Designing an antibody against a PepSY domain-containing protein

The target is a PepSY domain-containing protein from Paracoccaceae: MRATLSAFVLAMACAGTAVADRAPTPEETARISVALEALGYKSWDEIELEDDDADGPYWEVDDARDADGVEWDLRLDVEDLTVIDVERD

The starting antibody Fv, numbered sequentially along each chain, is: VH: EVKLVESEGGLVQPGSSMKFSCTASGFTFSRSWMAWVRQVPGKGLEWVANIDARGKYKDYLDSLKSRFIISRDNAKNILYLQMSSLKSEDTATYYCARAEFNGPLGYWGQGTTLTVSS VL: DIVMTQSQKFMSTSVGDRVSVTCKASQNINNRLAWYQQKPGQSPKALIYSASNRISGVPDRFTGSGSGTDFTLTINNVQSEDLAYFCQQYSITGSTFGGGTKLEIK

All structures and changes in binding described here are computer predictions, not laboratory measurements.

1. What happens with heavy-chain Phe101→Ile? The modelled interaction gets weaker, so the starting antibody remains the reference, the best design so far. Phe101, in CDR-H3, rests against a largely hydrophobic patch formed by the target's Leu39, Tyr41, Val83 and Val86. The edited antibody cannot be placed reliably, so its contacts are unknown. Isoleucine is also hydrophobic, but in this arrangement it may be too small to span the patch.

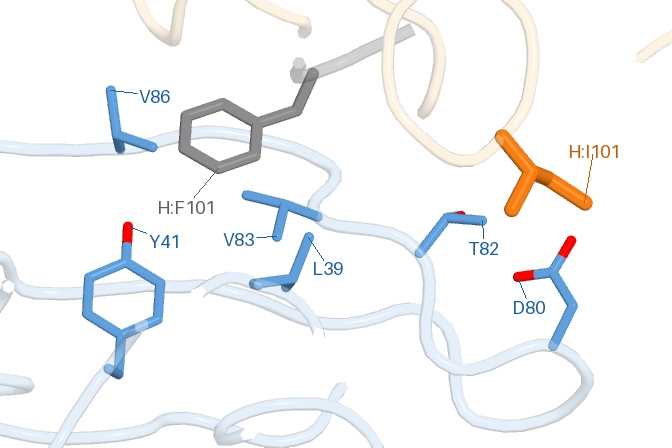
Heavy-chain Phe101→Ile is laid onto the reference pose, with the old side chain gray, the new one orange and target residues, including Leu39, Tyr41, Val83 and Val86, blue. Each close-up shows one of several predicted models, with close polar atoms joined by dashes; the text counts only contacts that most of the models share.

2. How does the design fare with heavy-chain Trp33→Phe and Tyr57→Arg? It has a weaker modelled interaction and is dropped. Trp33, in CDR-H1, hydrogen-bonds to the target's backbone at Val83 and Ile84 and lies against Ile84 and Val86. Tyr57, in CDR-H2, leans on the target's Trp72 and Val86. No dependable pose emerges, but phenylalanine lacks tryptophan's ring NH, and arginine brings charge to a nonpolar contact. Either could account for the loss.

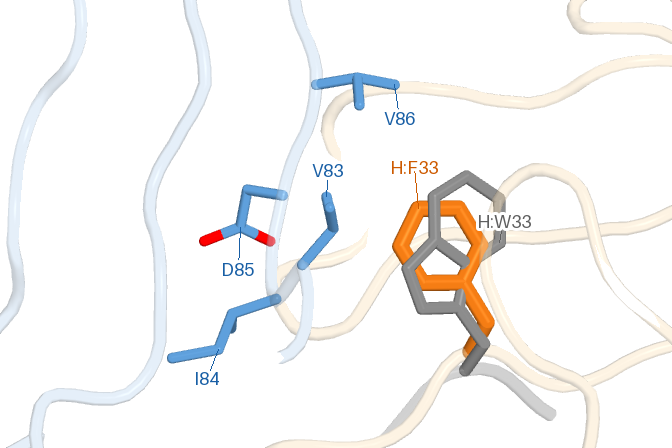
Heavy-chain Trp33→Phe is shown beside the target's Val83, Ile84, Asp85 and Val86.

3. What about heavy-chain Tyr57→Lys with light-chain Ile92→Gln? The modelled interaction gets much weaker, and the reference stands. Tyr57 and Ile92, the latter in CDR-L3, both touch the target's Trp72. Where the edited antibody sits is uncertain. Making both neighbours of that large ring more polar plausibly removes useful hydrophobic contact, though the two effects cannot be separated.

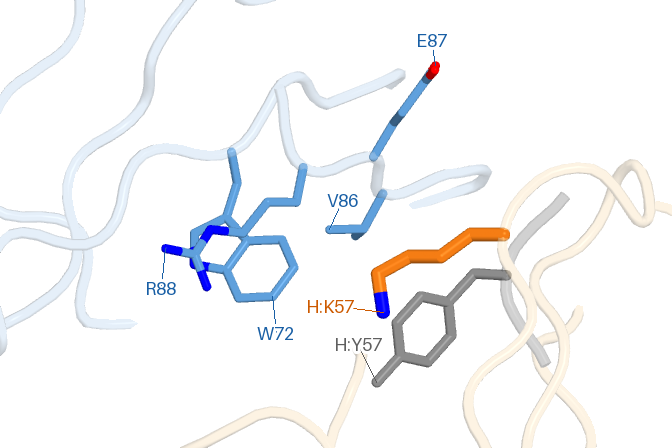
Heavy-chain Tyr57→Lys is shown with the target's Trp72, Val86, Glu87 and Arg88.

4. Does light-chain Asn31→Gln make a difference? The modelled interaction stays about the same, and the edit is not kept. Neither amide at this CDR-L1 position makes lasting contact with the target, so the extra methylene group apparently has little to gain or disturb.

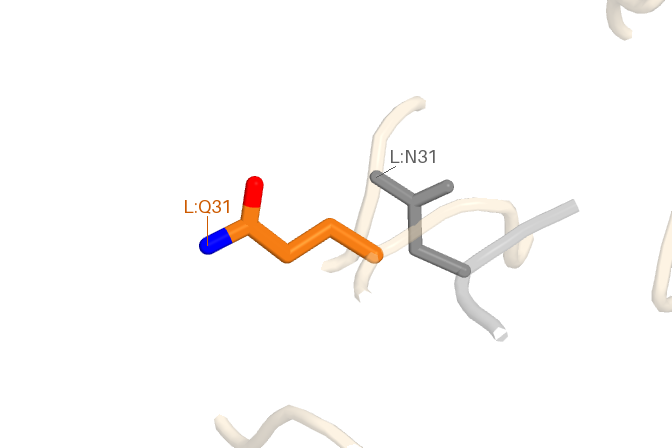
Light-chain Asn31→Gln is shown, with no target residue near enough to be drawn.

5. What follows from heavy-chain Ala53→Ser together with Phe101→Leu? The result is a weaker modelled interaction, and neither edit stays. Ala53, in CDR-H2, forms a backbone-to-backbone hydrogen bond with the target's Ile84 and also nestles against that residue. Serine would make this spot more polar, while leucine might cover less of the Leu39 patch than phenylalanine does. With no trustworthy pose, both explanations remain open.

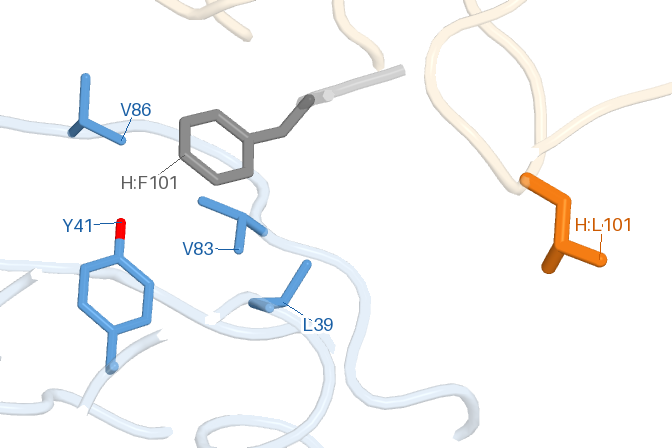
Heavy-chain Phe101→Leu is laid onto the reference pose near the target's Leu39, Tyr41, Val83 and Val86.

6. Where do heavy-chain Trp33→Thr and Arg54→Leu lead? They make the modelled interaction much weaker and are discarded. Arg54, in CDR-H2, has mixed surroundings: it forms a salt bridge with the target's Asp85 but also lies against the like-charged Arg75. Leucine would remove both the attraction and the repulsion. Threonine is probably too short to replace Trp33's contacts along the target's strand. The new pose is unresolved, and neither edit can be singled out.

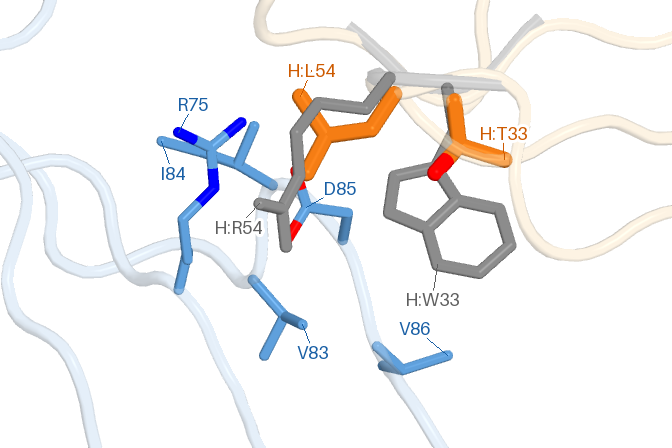
Heavy-chain Arg54→Leu and Trp33→Thr are laid onto the reference pose beside the target's Arg75 and Val83 through Val86.

7. How do heavy-chain Asp52→Asn and Arg54→Asp work together? Again the modelled interaction gets much weaker, leaving the reference in place. Asp52, in CDR-H2, hydrogen-bonds to the backbone of the target's Val86 but sits close to the negatively charged Asp85. Asparagine removes the charge at 52, yet aspartate at 54 would replace a salt bridge to Asp85 with a fresh repulsion. That is only an inference, as the antibody finds no well-defined position.

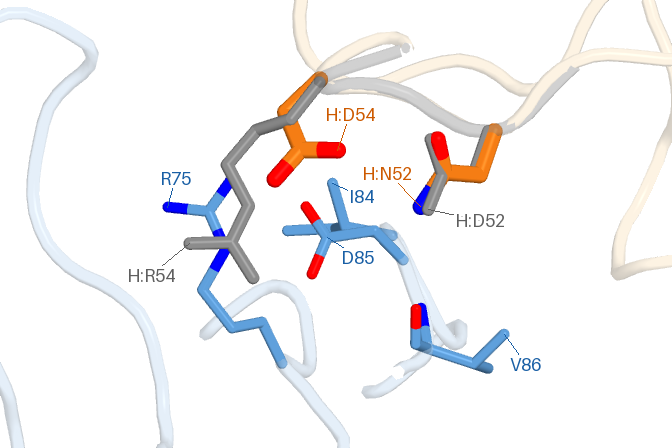
Heavy-chain Arg54→Asp and Asp52→Asn are laid onto the reference pose near the target's Arg75, Ile84, Asp85 and Val86.

8. What is the effect of heavy-chain Phe101→Tyr with light-chain Tyr90→Leu? The modelled interaction gets stronger, and this design becomes the reference, carrying both edits forward. Tyr101 keeps the contacts with the target's Leu39, Val83 and Val86, and now meets Tyr41 through a hydrogen bond. Light-chain position 90, in CDR-L3, has no persistent target contact before or after. The new bond is a plausible source of the gain, but Leu90 could act indirectly by shaping the loops.

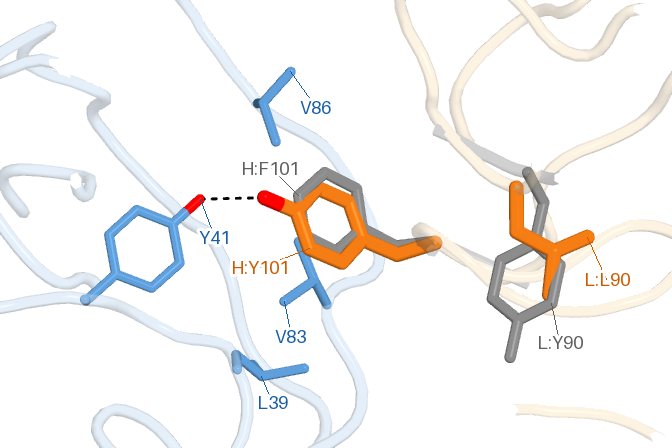
Heavy-chain Phe101→Tyr and light-chain Tyr90→Leu are shown with the target's Leu39, Tyr41, Val83 and Val86.

9. What does heavy-chain Ala53→Leu do? This single edit leaves the modelled interaction much weaker and is set aside. Alanine lies directly against the target's Ile84, with the two backbones close enough to hydrogen-bond. The leucine design has no reliable pose, but a bulky side chain may push those backbones apart. Being hydrophobic does not seem to be enough here.

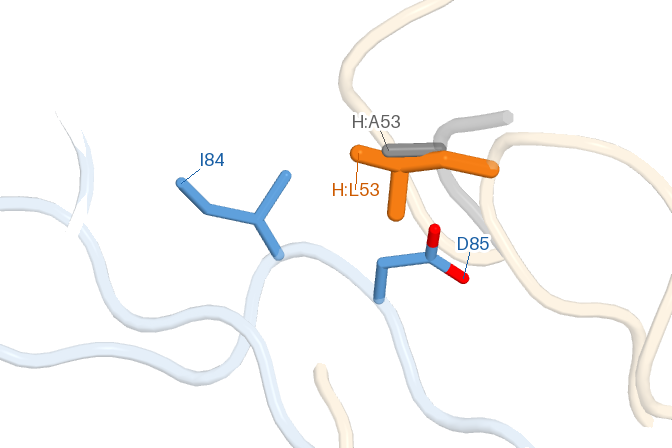
Heavy-chain Ala53→Leu is shown next to the target's Ile84 and Asp85.

10. And heavy-chain Trp33→Ile combined with Ala53→Ser? A much weaker modelled interaction results, so the reference is unchanged. In the reference, Trp33 lies along the target's Ile84, Asp85 and Val86 and hydrogen-bonds to the backbone of Val83 and Ile84. Isoleucine has neither the broad ring nor a side-chain donor, and serine alters another contact with Ile84. The pose is uncertain, but both edits probably disturb the hold on the same strand.

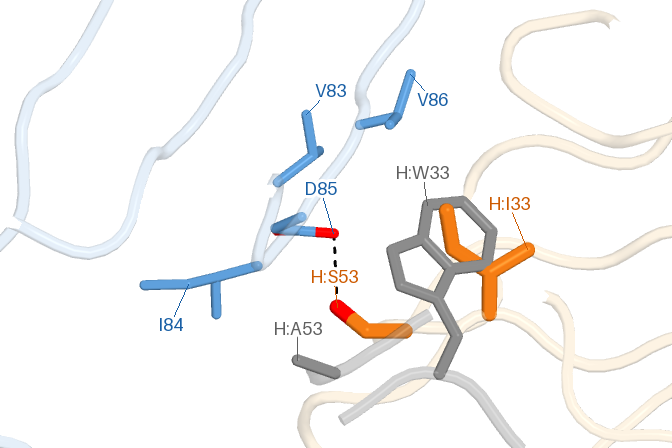
Heavy-chain Trp33→Ile and Ala53→Ser are shown along the target's Val83 through Val86.

11. What comes of heavy-chain Asp52→Ala with Tyr101→Ile? The modelled interaction gets stronger, and both edits enter the new reference. Ala52 gives up the hydrogen bond to the target's Val86 backbone but still touches Asp85, now without a like charge. Ile101 retains only the contact with Val83. The pose also shifts. Heavy-chain Arg31, in CDR-H1, loses its bond to the target's Asp55 backbone but settles against Asp77 and gains a salt bridge with Asp80. Heavy-chain Arg54 gains a backbone-to-backbone bond with the target's Ile84, while Trp33 loses its hold on that residue. Since isoleucine at 101 weakened the modelled interaction in design 1, relief of the repulsion at Asp85 is an appealing explanation. However, Ala52 is not tested alone, and the shifted pose may simply ask less of position 101.

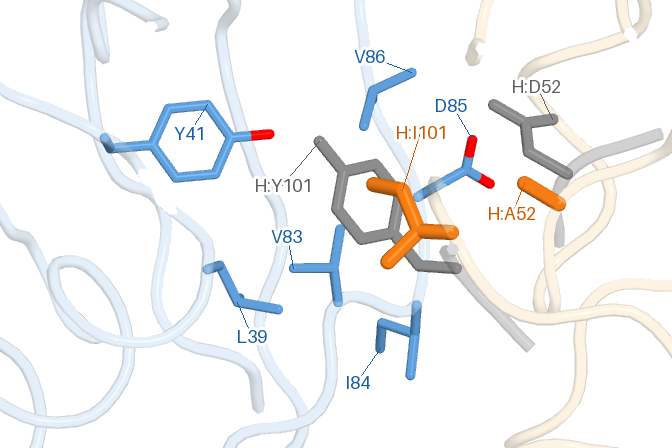
Heavy-chain Tyr101→Ile and Asp52→Ala are shown with the target's Leu39, Tyr41 and Val83 through Val86.

12. How does this reference respond to heavy-chain Trp33→Ile and light-chain Asn31→Gln? Its modelled interaction gets much weaker, and the pair is dropped. Trp33 had bonded to the target's Val83 backbone and rested on Val86, whereas Ile33 holds no lasting contact. The antibody shifts: heavy-chain Ala52 leaves the target's Asp85, and heavy-chain Arg31 loses the Asp80 salt bridge. New hydrogen bonds, including those from Arg31 to the target's backbone at Asp55 and Pro57, apparently do not compensate. Light-chain position 31 remains out of contact and made little difference in design 4, so the missing tryptophan is the likelier cause.

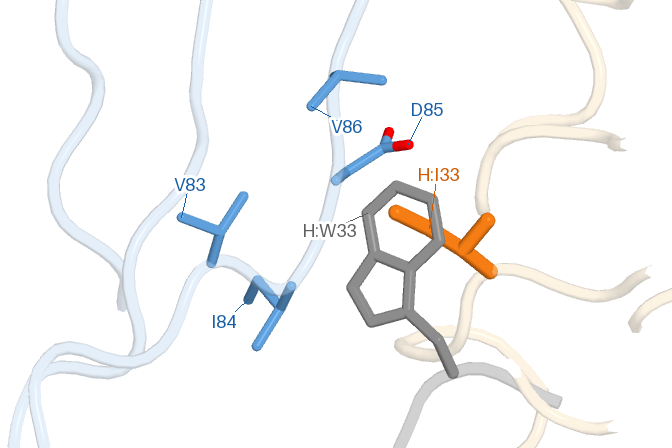
Heavy-chain Trp33→Ile is shown beside the target's Val83, Ile84, Asp85 and Val86.

13. What happens with heavy-chain Arg54→Gly? The modelled interaction gets stronger, making this design the reference. By now Arg54 forms a salt bridge with the target's Asp77, bonds to the Asp55 backbone and lies against Ile84. Glycine surrenders all of that and keeps only the backbone-to-backbone bond with Ile84, while heavy-chain Arg31 gains a contact with that same residue. The lost contacts do not explain a gain. Perhaps glycine lets the loop turn more comfortably, or leaves room for Arg31.

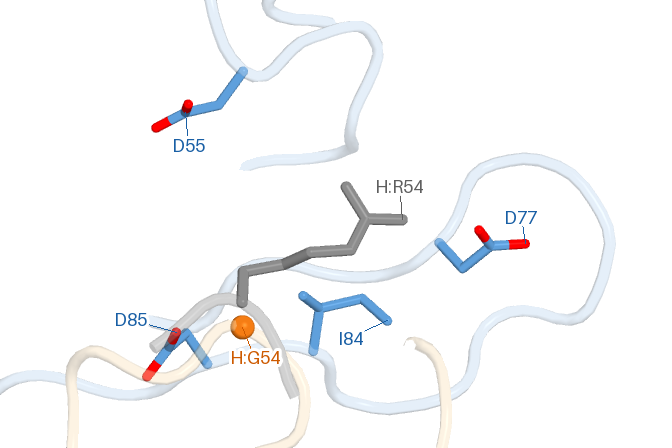
Heavy-chain Arg54→Gly is shown with the target's Asp55, Asp77, Ile84 and Asp85.

14. How does heavy-chain Ile101→Leu compare? There is no appreciable change in the modelled interaction, so isoleucine stays. Both side chains touch the target's Val83, and light-chain Ile92 picks up a contact with the target's Val86 without evident benefit. In this pose, either of these equally sized hydrophobic residues seems to serve.

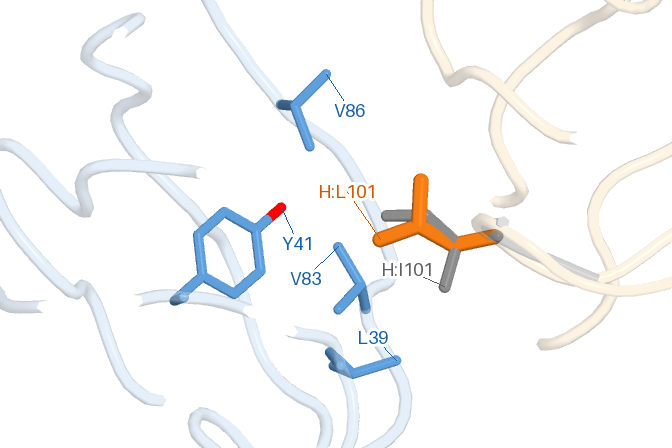
Heavy-chain Ile101→Leu is shown near the target's Leu39, Tyr41, Val83 and Val86.

15. What does heavy-chain Ala53→Ser do on its own? It makes the modelled interaction weaker, and alanine is retained. Serine preserves the backbone-to-backbone bond with the target's Ile84 and adds another hydrogen bond to that backbone. However, it loses alanine's close fit against Ile84, and heavy-chain Arg31 loses its contact there too. The extra bond seems to be worth less than the nonpolar contacts it displaces.

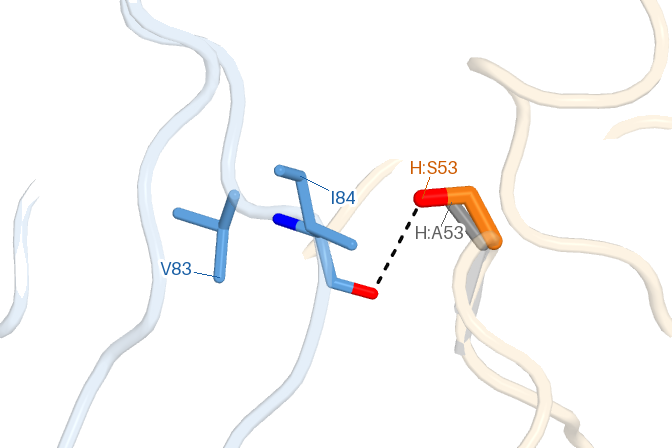
Heavy-chain Ala53→Ser is shown with the target's Val83 and Ile84.

The best design overall is design 13, whose modelled interaction is much stronger than that of the start. It carries heavy-chain Asp52→Ala, Arg54→Gly and Phe101→Ile, plus light-chain Tyr90→Leu: VH: EVKLVESEGGLVQPGSSMKFSCTASGFTFSRSWMAWVRQVPGKGLEWVANIAAGGKYKDYLDSLKSRFIISRDNAKNILYLQMSSLKSEDTATYYCARAEINGPLGYWGQGTTLTVSS VL: DIVMTQSQKFMSTSVGDRVSVTCKASQNINNRLAWYQQKPGQSPKALIYSASNRISGVPDRFTGSGSGTDFTLTINNVQSEDLAYFCQQLSITGSTFGGGTKLEIK

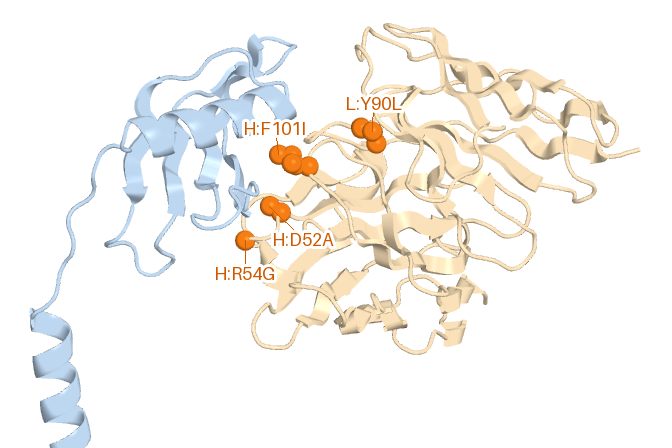
The whole final complex is shown with the target pale blue, the binder pale orange and the side chains that differ from the start as orange spheres.

What does this target want from a binder? The predictions favor a close fit along its Val83 to Val86 stretch. Heavy-chain positions 53 and 54 pair with the backbone of the target's Ile84, and the backbone of heavy-chain 55 to 57 bonds to its Asp85. Small residues suit this loop: alanine at 53, glycine at 54, and probably uncharged alanine at 52. Heavy-chain 33 appears to need tryptophan, which offers both a broad ring and a hydrogen bond, although it is never replaced alone.

Around this core, the preferred design covers the target's Trp72 with heavy-chain Tyr57 and light-chain Ile92 and Thr93. Heavy-chain Arg31 forms salt bridges with the target's Asp77, Glu79 and Asp80, and light-chain Arg32 with its Asp68, though neither arginine is tested by an edit. Heavy-chain 101 depends on context: an aromatic ring is favored in the starting pose, while isoleucine or leucine against the target's Val83 suffices in the shifted one.

The predictions argue against bulk or a hydroxyl at heavy-chain 53. From paired edits, they also caution against smaller residues at heavy-chain 33, negative charge near the target's Asp85, and replacing the hydrophobic neighbours of its Trp72 with charged or polar side chains.